A histidine on one of the target's helices lies where the heavy and light chains of an antibody meet it. The target is a dynein light chain from Schistosomatidae, and the binder is an antibody Fv. All structures and outcomes here are computed rather than measured, with changes in binding judged by how a structure prediction model rates each variant's interface.

Target sequence: MPDDQTKIIMAYMPKDMENNAINWFTEAYSTYTTFKDMADYLKQKFDHIYGRNWQCVIGRDFESSITHLDNNLIYFYSKSLEILLFKTAY

Starting design: VH: DVKLVESGGGLVKLGGSLKLSCAASGFTFSDYAMSWVRQTPEKRLELVAVIFPSGEQKYYPDTVKGRFTISRDNAQNTLYLQMSSLKSEDTALYYCARLDINELEAMDYWGQGTTLTVSS VL: DVVMTQTPLSLPVSLGDQASISCRSSQSLELFDGINYLHWYLQKPGQSPKLLIYKASNRFSGVPDRFSGSGSGTDFTLKISRVEAEDLGVYFCSQFYDYPFTFGGGTKLEIK

Numbering runs sequentially along each chain rather than by an antibody scheme. Binder residues are marked VH or VL; unmarked residues, such as that histidine, His48, are the target's. Each trial alters the best design so far, called the parent.

Trial 1. What happens on changing VL phenylalanine 32 to leucine in CDR-L1 and VL tyrosine 97 to phenylalanine in CDR-L3?

Result: The variant scores above the starting design and becomes the parent. VL Leu32 keeps the ring's packing against Tyr41 and Gln44, reaches Asp40, and adds backbone hydrogen bonds with Tyr32 and Gln44. VL Leu31 also gains contact with Gln44, while VL Phe97 retains the backbone bond to His48. The smaller leucine may let its loop settle closer, though neither change is tested alone.

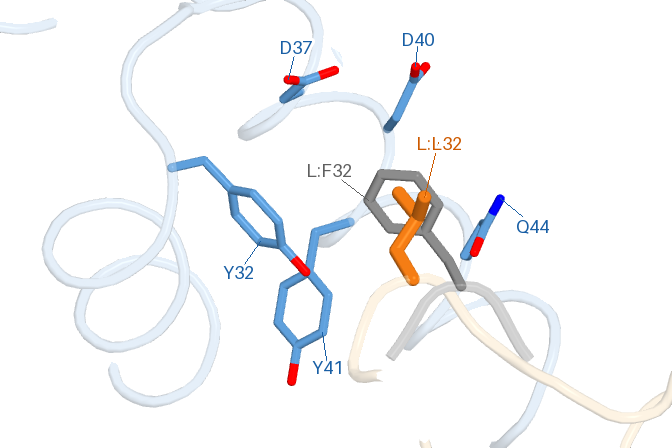
VL phenylalanine 32 to leucine near Tyr32, Asp40, Tyr41 and Gln44, with the old side chain gray, the new one orange and target residues blue. Each close-up shows one of several predicted models, with close polar atoms joined by dashes; the description keeps to bonds found in a majority of the models.

Trial 2. Within CDR-L3, how do VL phenylalanine 96 to methionine and VL phenylalanine 101 to tyrosine fare?

Result: Binding is predicted to tighten, and both changes are kept. VL Phe101 only grazed His48, whereas tyrosine hydrogen-bonds to its backbone, a plausible benefit of the added hydroxyl. VL Met96 preserves its own backbone bond to His48. Nearby, VL Phe97 loses its bond, VL Tyr99 gains packing on His48, and CDR-L1 picks up contacts with Tyr32 and Asp37.

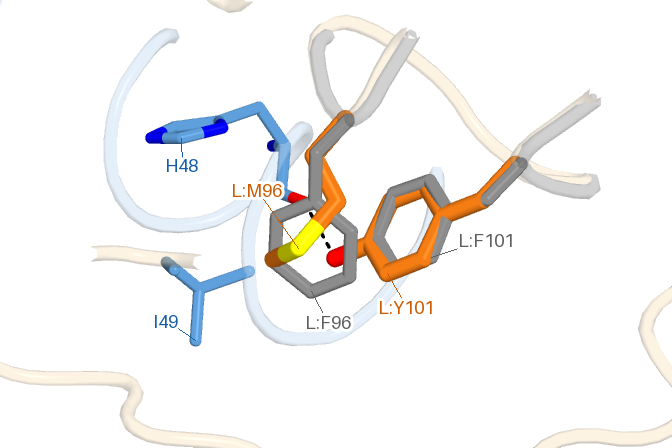
VL phenylalanine 96 to methionine and VL phenylalanine 101 to tyrosine, beside His48 and Ile49.

Trial 3. What does VL phenylalanine 97 to arginine do?

Result: It ranks about level with the parent, which stays. Arginine restores a backbone bond to His48, but VH Glu105 loses its hydrogen bond to that residue and VL Asp98 its salt bridge to Arg52. Gain and losses may cancel.

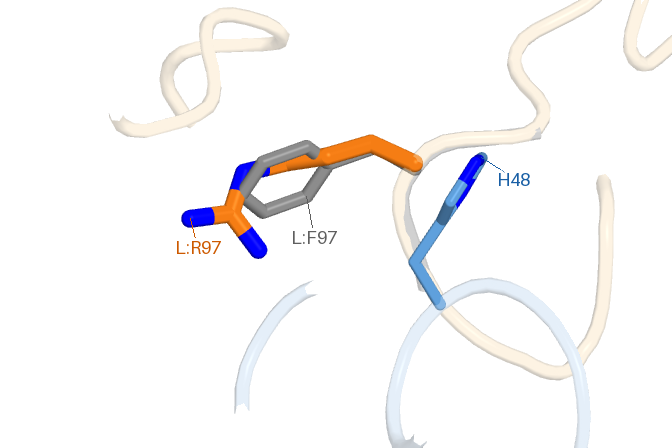
VL phenylalanine 97 to arginine, beside His48.

Trial 4. What follows from VL aspartate 98 to asparagine with VL tyrosine 101 to lysine?

Result: The pair scores below the parent and is dropped. Neutral asparagine cannot form the salt bridge and scarcely reaches Arg52. Lysine still bonds to the His48 backbone, but VL Tyr99 stops packing on His48. The lost charge pair or the lost ring could be responsible.

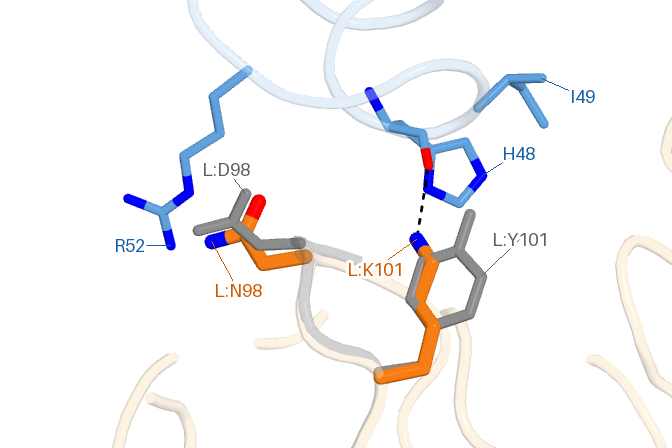
VL aspartate 98 to asparagine and VL tyrosine 101 to lysine, with His48, Ile49 and Arg52.

Trial 5. How does VH phenylalanine 52 to asparagine, in CDR-H2, fare alongside VL methionine 96 to tyrosine?

Result: The design ranks far lower and is discarded. The model cannot place it reliably, so its contacts are unknown. In the parent, VH Phe52 lies against Ile49 and Tyr50, a hydrophobic surface that small, polar asparagine probably covers poorly. The tyrosine may also contribute.

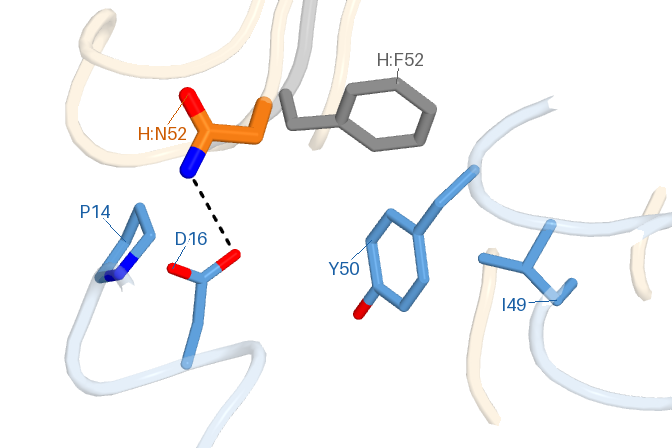
VH phenylalanine 52 to asparagine, with Pro14, Asp16, Ile49 and Tyr50.

Trial 6. What comes of VH isoleucine 101 to tyrosine in CDR-H3 and VL leucine 31 to glutamine in CDR-L1?

Result: Predicted binding is much weaker, so the parent stands. The tyrosine touches Ile49 but loses isoleucine's contact with Tyr50. The glutamine keeps Gln44 but trades His48 for Lys45. Hydrogen bonds from VH Asn102 to Asn20 and VL Met96 to His48 also disappear, suggesting that the extra bulk or polarity unsettles neighboring contacts.

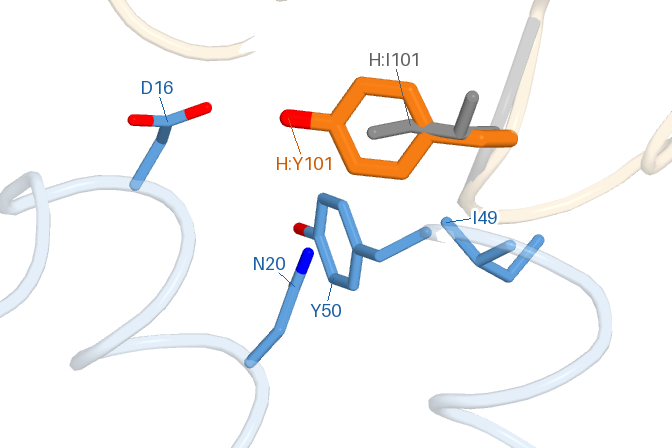
VH isoleucine 101 to tyrosine, with Asp16, Asn20, Ile49 and Tyr50.

Trial 7. What is the effect of VL leucine 32 to threonine?

Result: The change is predicted to be harmless, without displacing the parent. The shorter threonine packs on Gln44 instead of Tyr32, Asp37, Asp40 and Tyr41, yet the backbone bonds with Tyr32 and Gln44 survive. Loop placement may matter more here than broad packing.

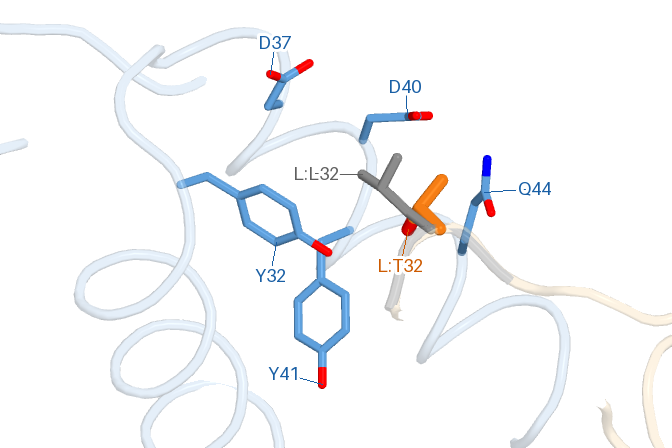
VL leucine 32 to threonine, with Tyr32, Asp37, Asp40, Tyr41 and Gln44.

Trial 8. How do VH phenylalanine 52 to methionine and VH asparagine 102 to serine compare with the parent?

Result: They rank lower and are not kept. Methionine still covers Ile49 and Tyr50, but serine, apparently too short, loses the hydrogen bond to Asn20. VH Ile101 also slips off Tyr50. Either change could account for the decline.

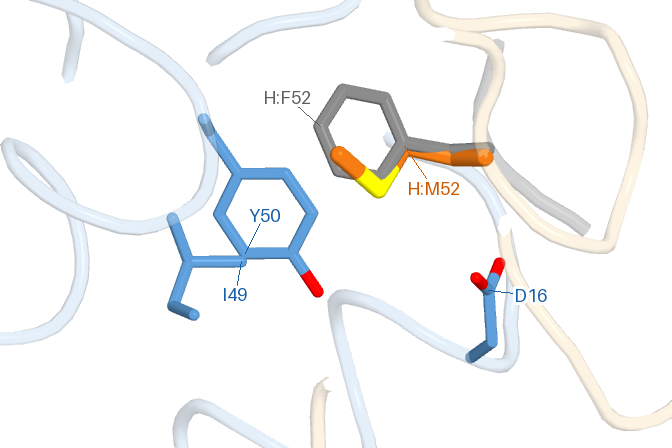
VH phenylalanine 52 to methionine, with Asp16, Ile49 and Tyr50.

Trial 9. In CDR-L1, what does VL tyrosine 37 to glutamate do?

Result: This change is predicted to be helpful and is carried forward. Glutamate packs on His48 as tyrosine did, while VL Leu32 shifts onto Gln44 and away from Tyr32, Asp37 and Tyr41. The contacts do not explain the gain. A negative charge may suit the neighborhood of Lys45, though no new salt bridge appears.

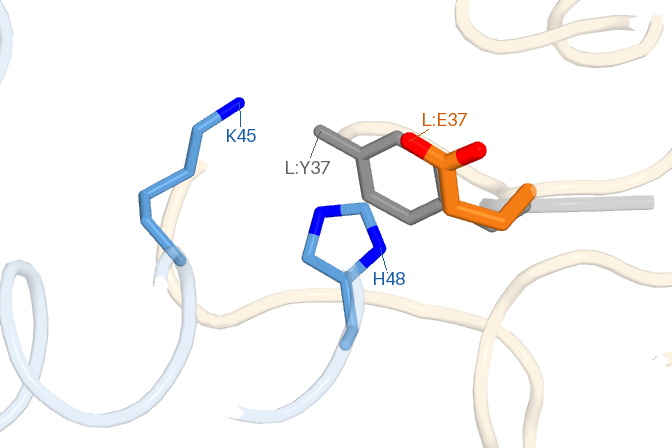
VL tyrosine 37 to glutamate, beside Lys45 and His48.

Trial 10. What happens with VH glutamate 105 to methionine in CDR-H3 and VL aspartate 33 to valine in CDR-L1?

Result: The variant scores far below the parent and is set aside. Methionine keeps the packing on Ile49 but forfeits the salt bridge to Lys45 and the hydrogen bond to His48. Valine loses aspartate's contact with Tyr41. Other contacts rearrange, and VH Asn102 releases Asn20. Removing the carboxylate that engaged Lys45 and His48 is a likely cost, though it is not isolated.

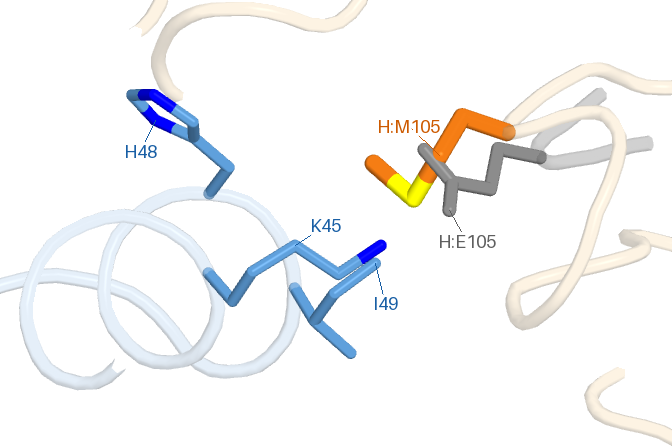
VH glutamate 105 to methionine, with Lys45, His48 and Ile49.

Trial 11. How does the design respond to VL phenylalanine 97 to leucine and VL tyrosine 101 to aspartate?

Result: It is predicted to bind far more weakly, and neither change stays. VL position 97 only brushes the target with either side chain. The clearer loss is at VL position 101, where aspartate makes no lasting contact. It is short and normally cannot donate a hydrogen bond, which may explain why the link to the His48 backbone breaks.

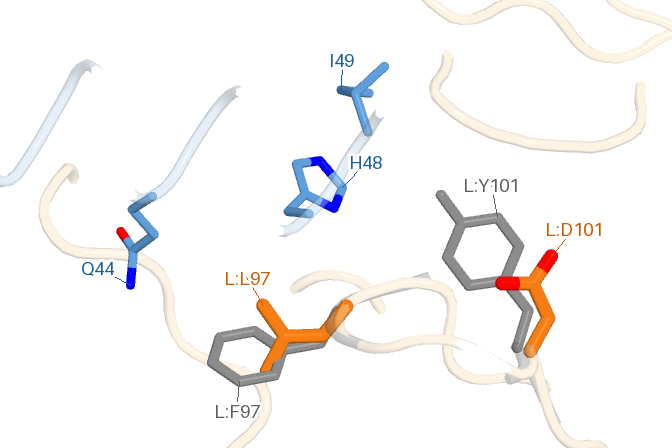
VL phenylalanine 97 to leucine and VL tyrosine 101 to aspartate, with Gln44, His48 and Ile49.

Trial 12. What about VL methionine 96 to glutamine?

Result: The score is essentially unchanged, and the parent keeps methionine. The bond to His48 persists. Because it runs through the binder's backbone, a polar side chain of similar length can presumably serve as well.

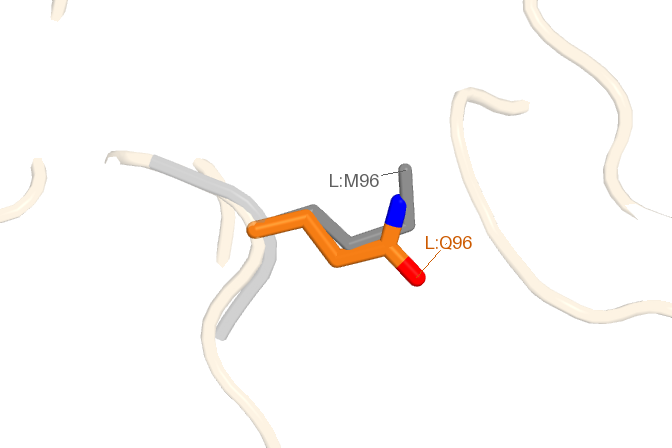
VL methionine 96 to glutamine, with no target residue close enough to draw.

Trial 13. Where do VH proline 53 to lysine and VL tyrosine 99 to phenylalanine leave the design?

Result: It ranks far lower and is dropped. No dependable complex is predicted, so explanations rest on the parent. There, VH Pro53 packs on Asp16 and may stiffen CDR-H2, while VL Tyr99 lies against Ile49, Tyr50 and Gly51 and bonds to the Ile49 backbone. Phenylalanine lacks the hydroxyl for that bond.

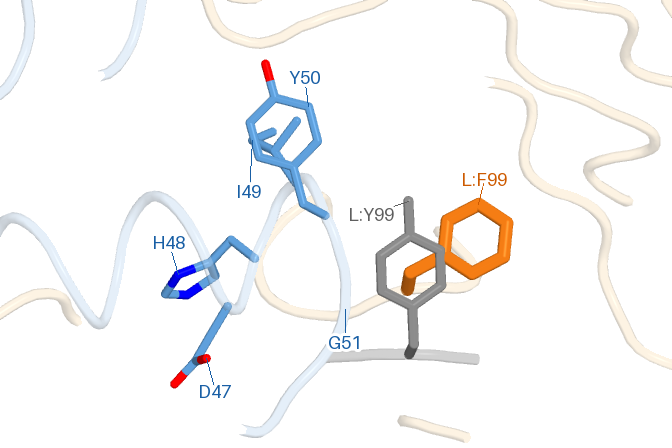
VL tyrosine 99 to phenylalanine, with His48, Ile49, Tyr50 and Gly51.

Trial 14. What does VH isoleucine 101 to valine do together with VL leucine 32 to threonine?

Result: The combination is predicted to be harmful, leaving the parent in place. Valine, one carbon smaller, holds Ile49 but loses Tyr50. Threonine exchanges packing on Asp40 and Gln44 for additional hydrogen bonding with Tyr32 and Gln44. Its harmlessness in trial 7 points toward valine as the cause, although the parent has since changed.

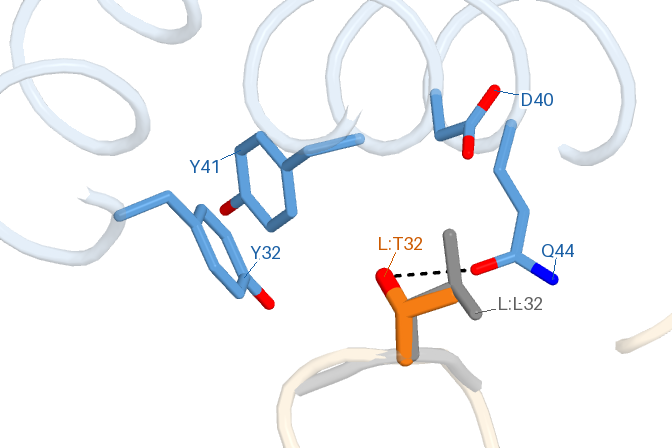
VL leucine 32 to threonine, with Tyr32, Asp40, Tyr41 and Gln44.

Trial 15. How do VL tyrosine 99 to methionine and VL tyrosine 101 to threonine fare?

Result: They score far below the parent and are discarded. Methionine retains only the Gly51 contact, and threonine has no stable hold on the target. The bonds to the His48 and Ile49 backbones vanish, as does VH Asn102's bond to Asn20. Threonine has a hydroxyl but probably lacks tyrosine's reach.

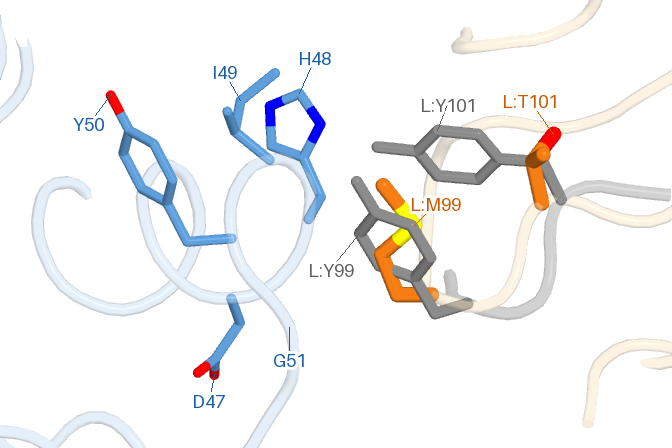
VL tyrosine 99 to methionine and VL tyrosine 101 to threonine, with His48, Ile49, Tyr50 and Gly51.

Trial 16. What follows from VH proline 53 to tyrosine and VH isoleucine 101 to tyrosine?

Result: Much weaker binding is predicted, and the parent remains. The model finds no convincing placement. Large rings may crowd the spaces where proline met Asp16 and isoleucine met Ile49 and Tyr50. Trials 6 and 13 also altered these positions, but never alone.

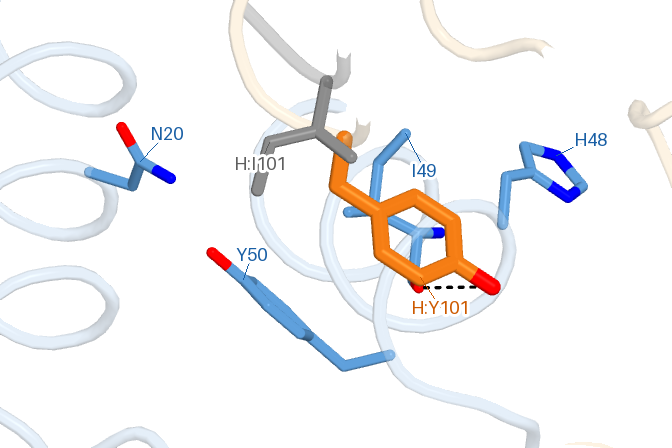
VH isoleucine 101 to tyrosine, with Asn20, His48, Ile49 and Tyr50.

Trial 17. What comes of VH serine 54 to aspartate in CDR-H2 with VL tyrosine 101 to tryptophan?

Result: The variant ranks lower and is not adopted. Aspartate packs on Pro14 as serine did but brings a negative charge close to Asp16, and VH Glu56 loses its Pro14 contact. Tryptophan preserves the bond to the His48 backbone. Repulsion is a plausible cause, though the larger ring cannot be excluded.

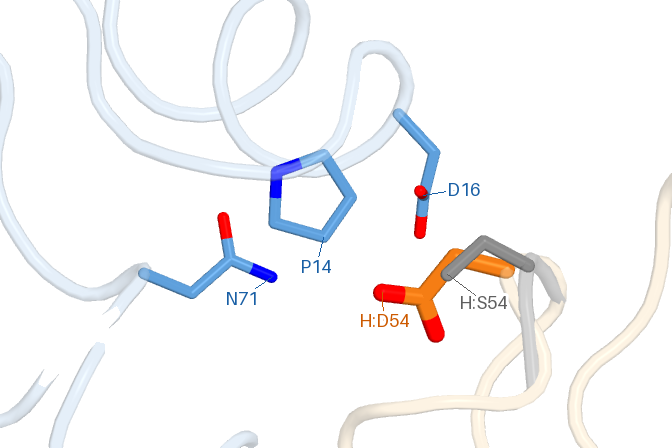
VH serine 54 to aspartate, with Pro14, Asp16 and Asn71.

The best design is the one from trial 9, which ranks far above the start and has a confidently predicted interface. It carries VL Leu32, Glu37, Met96, Phe97 and Tyr101, with VH unchanged.

Final design: VH: DVKLVESGGGLVKLGGSLKLSCAASGFTFSDYAMSWVRQTPEKRLELVAVIFPSGEQKYYPDTVKGRFTISRDNAQNTLYLQMSSLKSEDTALYYCARLDINELEAMDYWGQGTTLTVSS VL: DVVMTQTPLSLPVSLGDQASISCRSSQSLELLDGINELHWYLQKPGQSPKLLIYKASNRFSGVPDRFSGSGSGTDFTLKISRVEAEDLGVYFCSQMFDYPYTFGGGTKLEIK

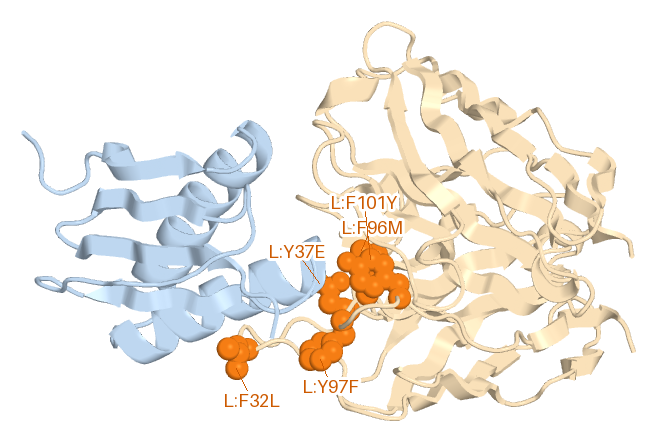
The whole final complex, with the target pale blue, the binder pale orange and side chains that differ from the start as orange spheres.

The predictions favor a binder built around His48, Ile49 and Tyr50, although paired changes leave many individual roles inferred. Tyrosines at VL 99 and 101 supply long hydrogen-bond donors for the target's backbone, while hydrophobic VH Phe52 and Ile101 cover Ile49 and Tyr50. Around them, the favored partners are acidic VH Glu105 for Lys45 and His48, acidic VL Asp98 for Arg52, and the amide of VH Asn102 for Asn20. In CDR-L1, VL Leu31 packs on His48, and glutamate outranks tyrosine at VL 37. VL positions 32, 96 and 97 tolerate some variety.

The predictions argue against shortening those tyrosines, neutralizing the salt bridges, replacing VH Pro53, resizing VH Ile101, putting a small polar residue at VH 52, or bringing negative charge close to Asp16.